Substitutions in a minibinder against flavodoxin

The starting design is an 89-residue minibinder that rests two helices and nearby loops against a flavodoxin from the Terrabacteria group, at a site made mostly of loops. All structures and binding changes here are computational predictions, not experimental observations.

Target sequence: METNVLVAYFSCTNVTRKVVADLAAITKGDLFAITPQDAYTKEDLDWQNKNSRTSKEKEDPSFRPAIANSVAHMEKYDTIYLGFPIWWYKAPNIILTFLESYDFSGKTIIPFCTSGESDFGSTVSLLKKVCSETAVWKTGRVCNGHPSRELLTRWVHKL

Starting binder: QDFFSDGPGPPETDEQRASRIISRAANEAERGMSHEDAVALAFRLFARYGRYSAAVVERVFERSVQYYQFIPDVDEFKRLFREELRRRQ

Predicted complex (target, then binder):
């Protein structure tokens, strides 16, 4: 039987790879790497430069970085694990691009932050606003401490 | 290099810095550090890295702890954290 679980994630580094791989194994879910049309370079990620791409994106909450790939049959998934780093206490704008690209009505969305300095802050409330009101958002989990597969399994089973 | 870096955005505000400190302590408690030691760690880090208003720390703590579902006896962890915060007001 094919899976109804999608594990969708965005990462600019390999830091999150183990958590995402473990989560896909636990859920038997399909993996989807949200891939920016224009890859983020080291210069783009230079947070100390106020003119860098990510610094500009931080200041423009309406900006939507383009995604190079797509989920072929989003309609088959009823559960979406959505992973992203926390950039300046928020989700990267590409996560908004992803959420606006599909109809999430009636789906369960389970956020997990994979790296960054902090918890979600107000991120989940902001992400909810670009989805159908019928999408069901779970509390989610902070994974930037790199929880073991055992802790991830307990979390998934408790959902 | 900052081990939390998967992209840009070191903390710029007291709220963001407090969140980093609380996340460190909550992760340790979830991994099995005693609650007393985890709370002590948080407040040593608050003292080391600046002055943080009790209001900011309280707001960030109450939001953050919901994301750490497997802290053993989590209500005791919350109680100890809140006691220490009150002591420092």
């Amino acid at each position: 039987m094919e899976t109804n679980v999608l594990v969708a994630y965005f990462s600019c580094t390999n830091v999150t790879r183990k958590v995402v791989a473990d989560l896909a194994a636990i859920t038997k879910g399909d993996l989807f790497a949200i891939t920016p049309q224009d890859a983020y370079t080291k210069e783009d990620l230079d947070w100390q430069n106020k003119n860098s791409r990510t610094s500009k994106e931080k200041e423009d909450p309406s900006f939507r970085p383009a995604i190079a790939n797509s989920v072929a049959h989003m309609e088959k998934y009823d559960t979406i694990y959505l992973g992203f780093p926390i950039w300046w206490y928020k989700a990267p704008n590409i996560i908004l691009t992803f959420l606006e690209s599909y109809d999430f009505s009636g789906k369960t969305i389970i956020p997990f932050c994979t790296s960054g300095e902090s918890d979600f802050g107000s991120t989940v409330s902001l992400l909810k606003k670009v989805c159908s009101e019928t999408a069901v958002w779970k509390t989610g989990r902070v994974c930037n401490g790199h929880p073991s597969r055992e802790l991830l399994t307990r979390w998934v089973h408790k959902l | 290099q900052d081990f939390f870096s998967d992209g840009p955005g070191p903390p710029e505000t007291d709220e963001q810095r407090a969140s980093r400190i609380i996340s460190r302590a909550a992760n340790e408690a979830e991994r099995g550090m005693s609650h007393e030691d985890a709370v002590a760690l948080a407040f040593r880090l608050f003292a080391r890295y600046g002055r943080y208003s009790a209001a900011v720390v309280e707001r960030v703590f109450e939001r953050s702890v919901q994301y750490y579902q497997f802290i053993p006896d989590v209500d005791e962890f919350k109680r100890l954290f809140r006691e220490e915060l009150r002591r420092r007001q």

An early binder loop lies against target W47 and W87. Helix 2 runs past target Y89, E117, D119 and R141, helix 4 covers target D119, F120, T139 and V142, and binder F70 meets the target helix bearing W155. Below, substituted residues are always the binder's, and the partners they touch are the target's.

What does F4R/P10K/E12Q/E30R do? F4 grazes target G116 and E117, P10 rests on W47, E12 has no steady partner, and E30 forms a salt bridge with R141 while touching L151. Predicted affinity decreases sharply, and no reliable pose emerges. Repulsion between R30 and target R141 is one plausible cause among the four changes.

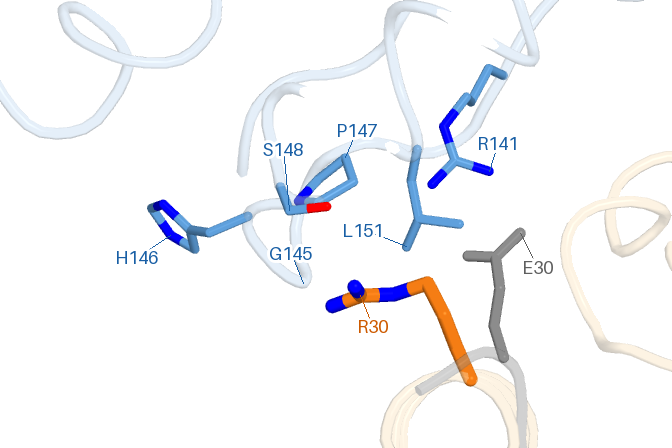
E30R on the earlier pose, with the old side chain gray, the new one orange and target residues, including R141 and L151, blue. Dashes in these pictures mark polar contacts in a single prediction; the text follows the consensus of the predictions, so the two can differ.

How does D6R/G7T/Q16E/R20I fare? D6 and G7 make little or no contact, Q16 touches target Y89, and R20 pairs with E117. This trial is predicted to improve binding and becomes the best design so far. In a shifted pose, R6 takes over the salt bridge to E117, T7 and I20 also touch E117, and E16 stays on Y89. Binder P8 gains a backbone hydrogen bond with target W88. Replacing a negative charge with a positive one near E117 may contribute.

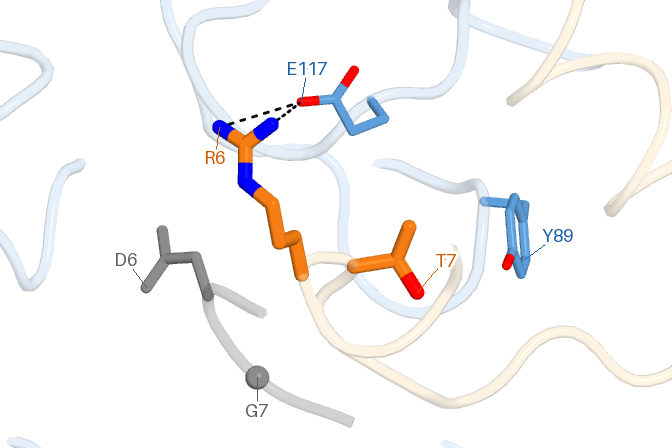
D6R/G7T near target Y89 and E117, with the old binder laid onto the new pose.

What happens with S19L/I20K/R24L/Y67W? S19 hydrogen-bonds to target D119, I20 touches E117 and S118, R24 pairs with E117, and Y67 lies against F120, T139 and V142. The set is predicted to impair binding severely, leaving no dependable pose. Leucines cannot supply the polar bonds of S19 and R24, a possible reason.

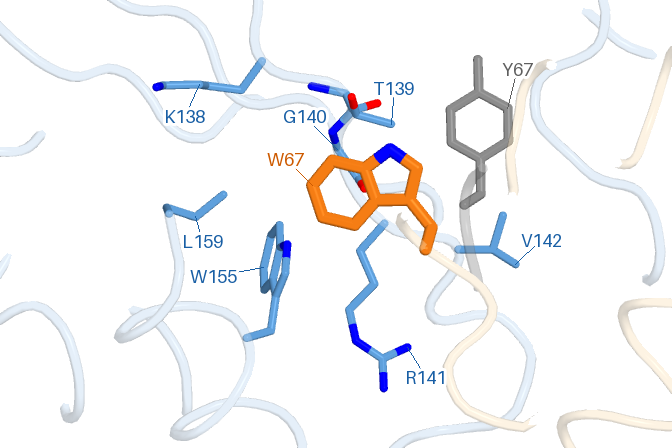
Y67W on the earlier pose, near target T139, R141 and V142.

How does P8S/E12F/E16R/F70H compare? P8 contacts target W47, W87 and G116 and bonds to W88, E12 pairs with K58, E16 touches Y89, and F70 meets W155 and K158. Predicted affinity decreases greatly. S8 only brushes the target and F12 has no steady partner, although R16 reaches E117 and H70 bonds to R141. The new polar contacts apparently fail to make up for a loosened loop.

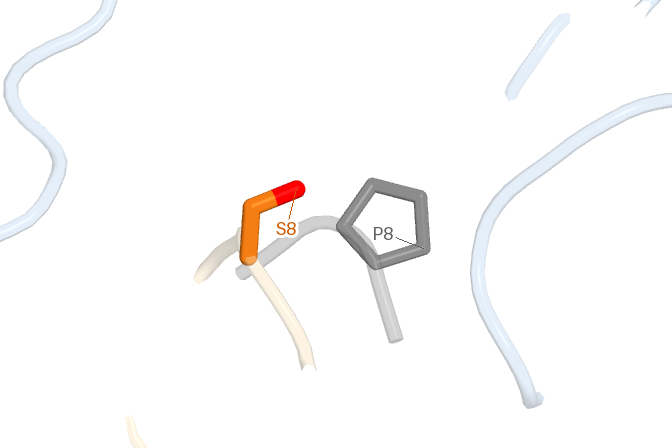
P8S with the old binder laid onto the new pose and no target residue close enough to draw.

What follows from E16Q/F70I? E16 sits on target Y89, and F70 on W155 and K158. Predicted affinity increases, and both substitutions are carried forward. The restored Q16 still touches Y89, I70 reaches L151 and R154 as well as W155 and K158, and the backbone of binder G9 bonds to target Y89. Compact, branched isoleucine may fit this helix better than a ring, though removing the charge at 16 could also matter.

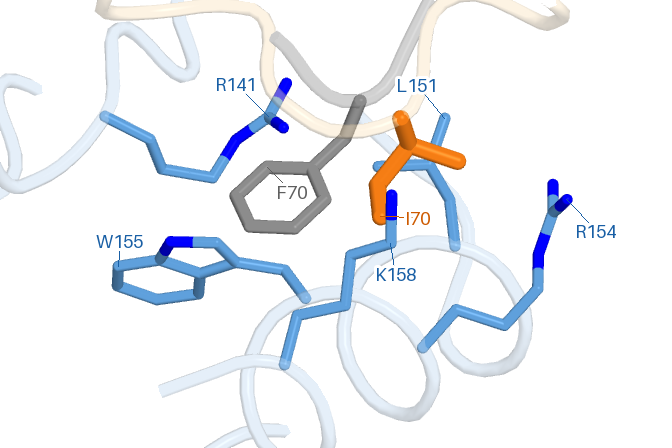
F70I beside target L151, R154, W155 and K158.

What is the effect of S19H/N27S/R63N/I70Y? S19 bonds to both side chain and backbone of target D119, N27 grazes G145, R63 pairs with D119, and I70 lies along the W155 helix. The trial is predicted to impair binding. H19 keeps only the side-chain bond, S27 remains peripheral, and N63 loses the salt bridge. Y70 gives up K158 but bonds to the R154 backbone. A weaker hold on D119 is a likely contributor.

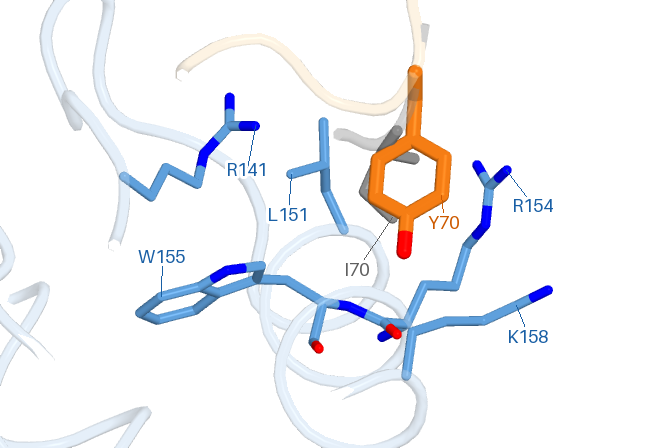
I70Y beside target L151, R154, W155 and K158.

Where does R6I/P10E/Q16Y/Y67V lead? R6 touches target E117, P10 touches W47, Q16 touches Y89, and Y67 spans D119, F120, T139, R141 and V142. Predicted affinity decreases steeply, with no reliable placement of the binder. Valine is probably too small to cover the tyrosine's patch, though any of the four changes could be responsible.

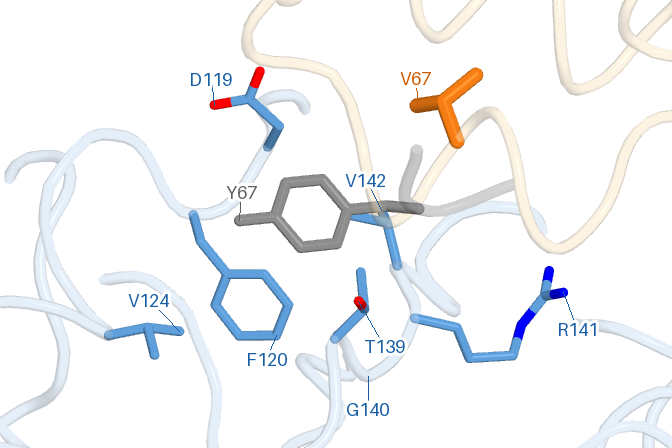
Y67V on the earlier pose, near target F120, T139 and V142.

What about E30I/S64K? E30 pairs with target R141 and touches L151, while S64 hydrogen-bonds to D119. The pair is predicted to impair binding greatly. I30 moves to G145 and P147, and K64 touches D119 without bonding to it, despite their opposite charges. Trading two specific polar bonds for simple contact probably accounts for the loss.

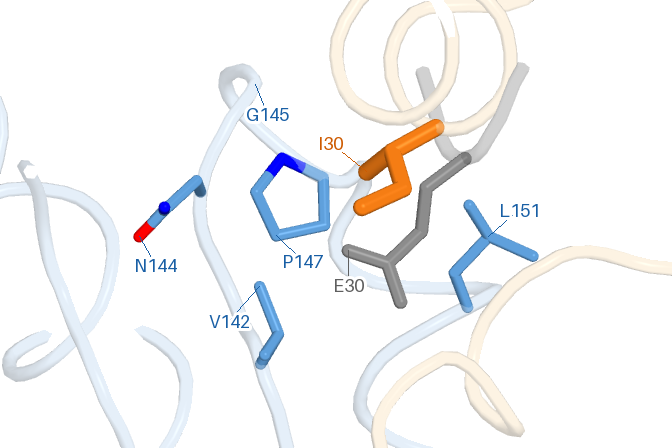
E30I near target G145, P147 and L151, with the old binder laid onto the new pose.

How does T7Y/S64R turn out? T7 lightly brushes target W47, Y89 and E117, and S64 bonds to D119. There is a large decrease in predicted affinity. Y7 reaches L45 and W47, while R64 bonds to the E117 backbone instead of D119, and binder S19 also loses a bond to D119. A long side chain at 64 may disrupt the close fit around that aspartate.

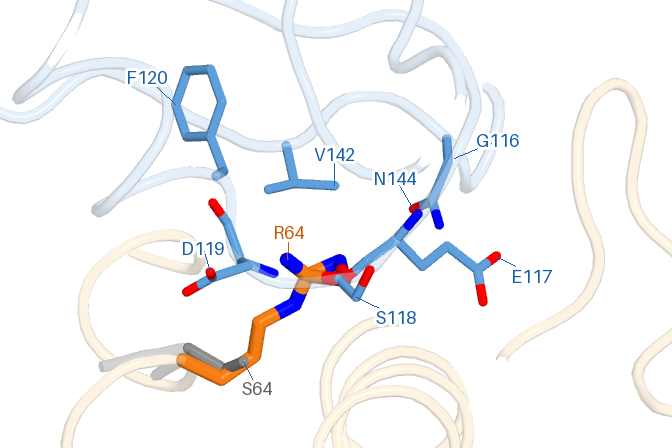
S64R among target E117, S118, D119 and V142.

What comes of G9A/Q16E/S23K/N27I? The G9 backbone bonds to target Y89, Q16 rests on Y89, S23 skims E117 through D119, and N27 skims G145. Predicted affinity decreases sharply. K23 gains a salt bridge to E117, while E16 stays on Y89 and I27 remains marginal. A9 now touches W88, but binder P8 loses its backbone bond there. The loop may depend on a shape that glycine adopts more easily.

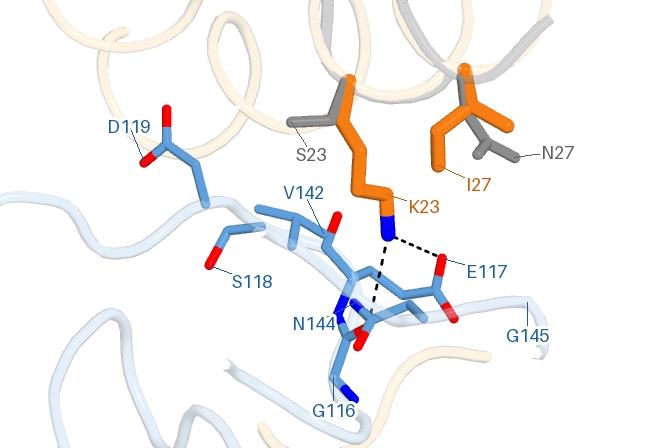
S23K/N27I near target G116, E117 and N144.

What does F3N/R6N/P11W/V60K change? F3 grazes target E117, R6 lies against it, P11 rests on Y89, and V60 scarcely reaches D119. These substitutions are predicted to impair binding heavily. The pose shifts, with N3 bonding to the T114 backbone and N6 to S118, while W11 and K60 contribute little contact. Binder P8 and G9 lose their bonds to target W88 and Y89, which seems to outweigh the new ones.

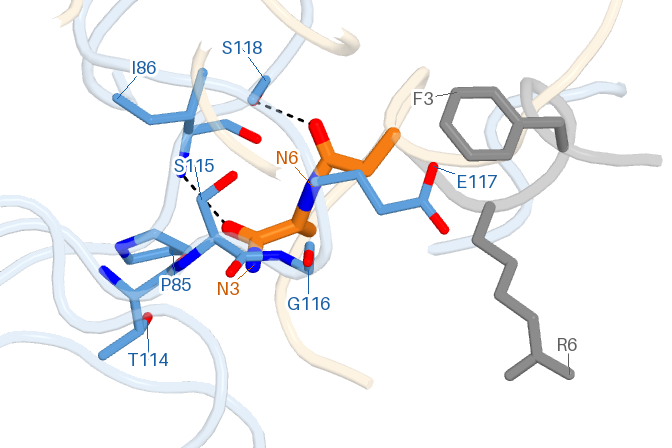
F3N/R6N near target T114, S115 and S118, with the old binder laid onto the new pose.

How does the design respond to Y67W/Q69P? Y67 covers the patch around target F120 and shares a backbone bond with V142, while Q69 touches W155 and bonds to G140 and K158. Predicted affinity increases, making this the best design so far. W67 keeps the tyrosine's contacts and adds G121 and a hydrogen bond to the T139 backbone. P69 lies against R141 and W155, although binder R63 loses its salt bridge with target D119. The larger ring may fill the patch better and proline may stiffen the loop, but their shares cannot be separated.

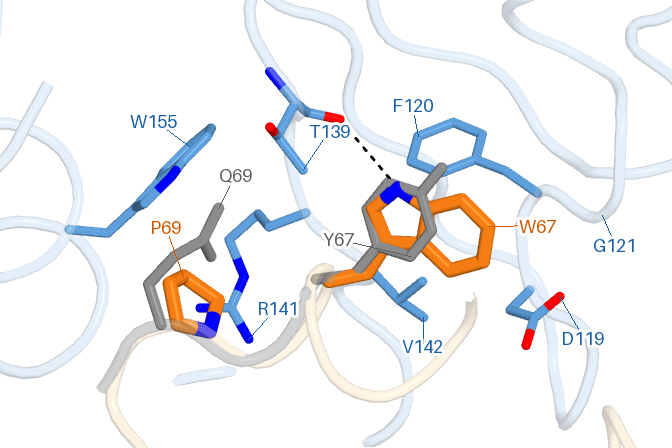
Y67W/Q69P with target F120, T139, R141, V142 and W155.

What happens with R24E/Q66V? R24 forms a salt bridge with target E117, and Q66 touches T139. The pair is predicted to impair binding severely, and the pose becomes uncertain. Placing a glutamate opposite E117 plausibly turns attraction into repulsion.

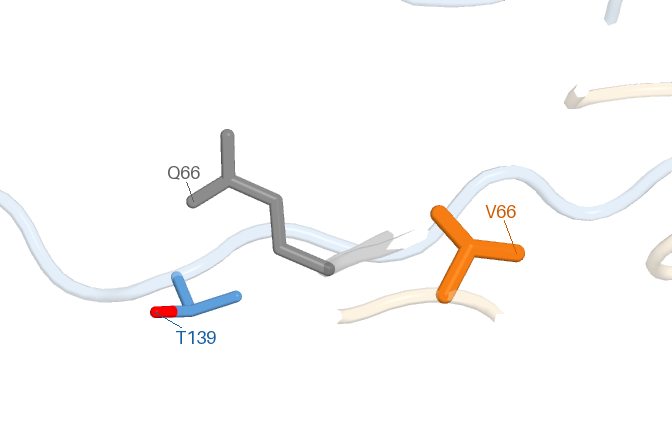
Q66V beside target T139.

How does S19K/S64N fare? Both serines hydrogen-bond to target D119. Predicted affinity decreases greatly, with no trustworthy pose. Lysine complements the aspartate's charge and asparagine can donate hydrogen bonds, so their extra size is the likelier problem.

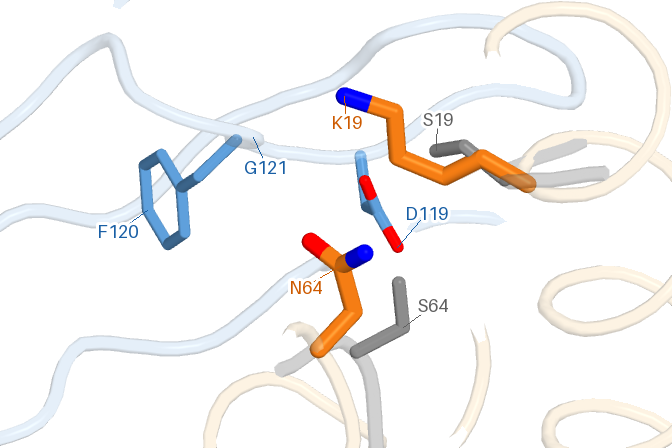
S19K/S64N near target D119, F120 and G121.

What results from R24E/E30W/R31H/W67E? R24 and E30 pair with target E117 and R141 respectively, R31 bonds to the G145 backbone, and W67 covers the F120 patch. This trial is predicted to impair binding drastically and yields no reliable pose. It removes the charges behind two salt bridges and puts acids near E117 and D119, all probably costly.

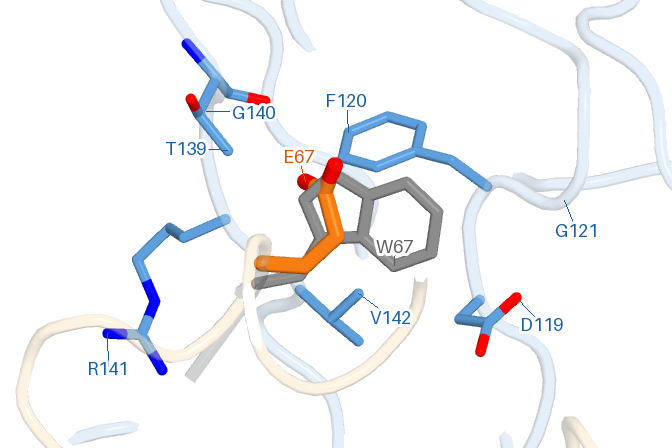
W67E on the earlier pose, near target D119, F120, T139 and V142.

What is the effect of P8T/R31V? P8 touches target W87 and shares a backbone bond with W88, while R31 bonds to G145. Predicted affinity is essentially unchanged, and the substitutions are not kept. T8 preserves both proline contacts and adds W47, whereas V31 only brushes L151. The R31 bond may be dispensable, unless the two changes offset each other.

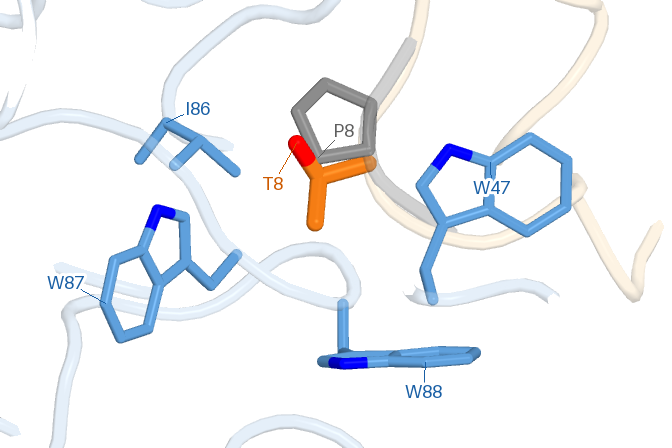
P8T beside target W47, W87 and W88.

Where does E12Y/S19W lead? E12 pairs with target K58, and S19 bonds to D119. Predicted affinity decreases steeply, and the binder cannot be placed with confidence. Tyrosine lacks the charge for the salt bridge, and tryptophan probably crowds the space beside D119.

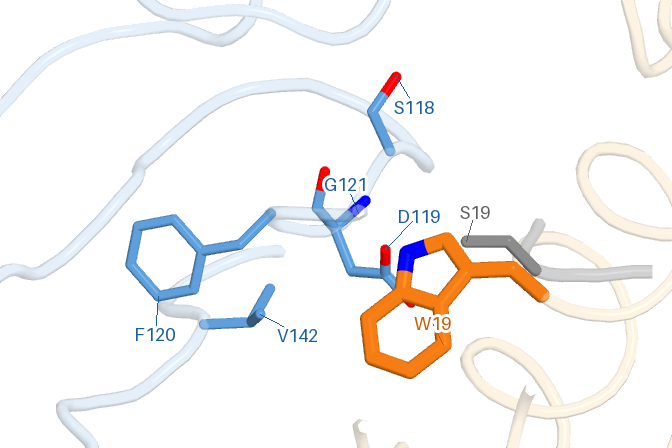
S19W on the earlier pose, near target S118, D119 and F120.

What does R6N/E12Y/E30N/W67Y do? R6, E12 and E30 form salt bridges with target E117, K58 and R141 respectively, and W67 covers the F120 patch. The combination is predicted to impair binding greatly, with no dependable pose. Since tyrosine at 67 sits well in earlier designs, losing three charge pairs is the likelier cause.

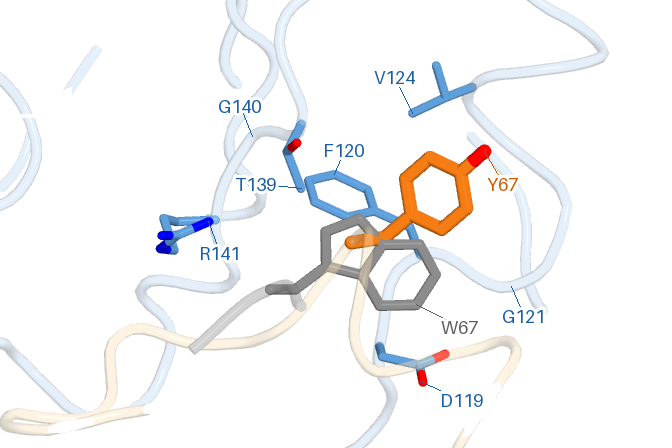
W67Y near target D119, F120, T139 and R141.

The best design overall comes from the Y67W/Q69P trial and differs from the start by D6R/G7T/R20I/Y67W/Q69P/F70I. Its predicted affinity is far higher than the start's, and its interface is modelled with confidence.

Final binder: QDFFSRTPGPPETDEQRASIIISRAANEAERGMSHEDAVALAFRLFARYGRYSAAVVERVFERSVQWYPIIPDVDEFKRLFREELRRRQ

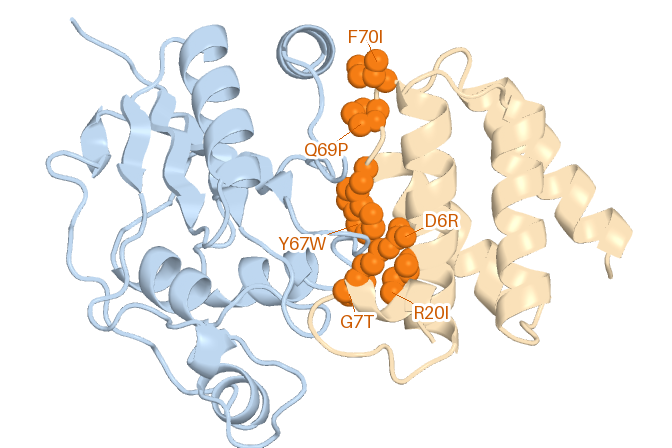
The whole final complex, with the target pale blue, the binder pale orange and side chains that differ from the start as orange spheres.

What does this target want from a binder? Every trial changes several residues, so the role of each position is an inference. The predictions favor a large aromatic at binder position 67 against target F120, T139 and V142, best as tryptophan together with proline at 69, and isoleucine at 70 along the target's W155 helix. They favor small hydrogen-bonding serines at binder 19 and 64 beside target D119, since every variant with a larger residue at either position fares worse.

They also favor matched charges: binder R6 and R24 toward target E117, with I20 packed alongside, binder E12 toward target K58, and binder E30 toward target R141. The binder's early loop does best with its backbone bonded to target W88 and Y89, using proline or possibly threonine at 8 and glycine at 9. The changes to avoid are bulk beside target D119, reversed or missing charges at those salt bridges, a small or acidic residue at binder 67, and new contacts that come at the cost of the loop's backbone bonds.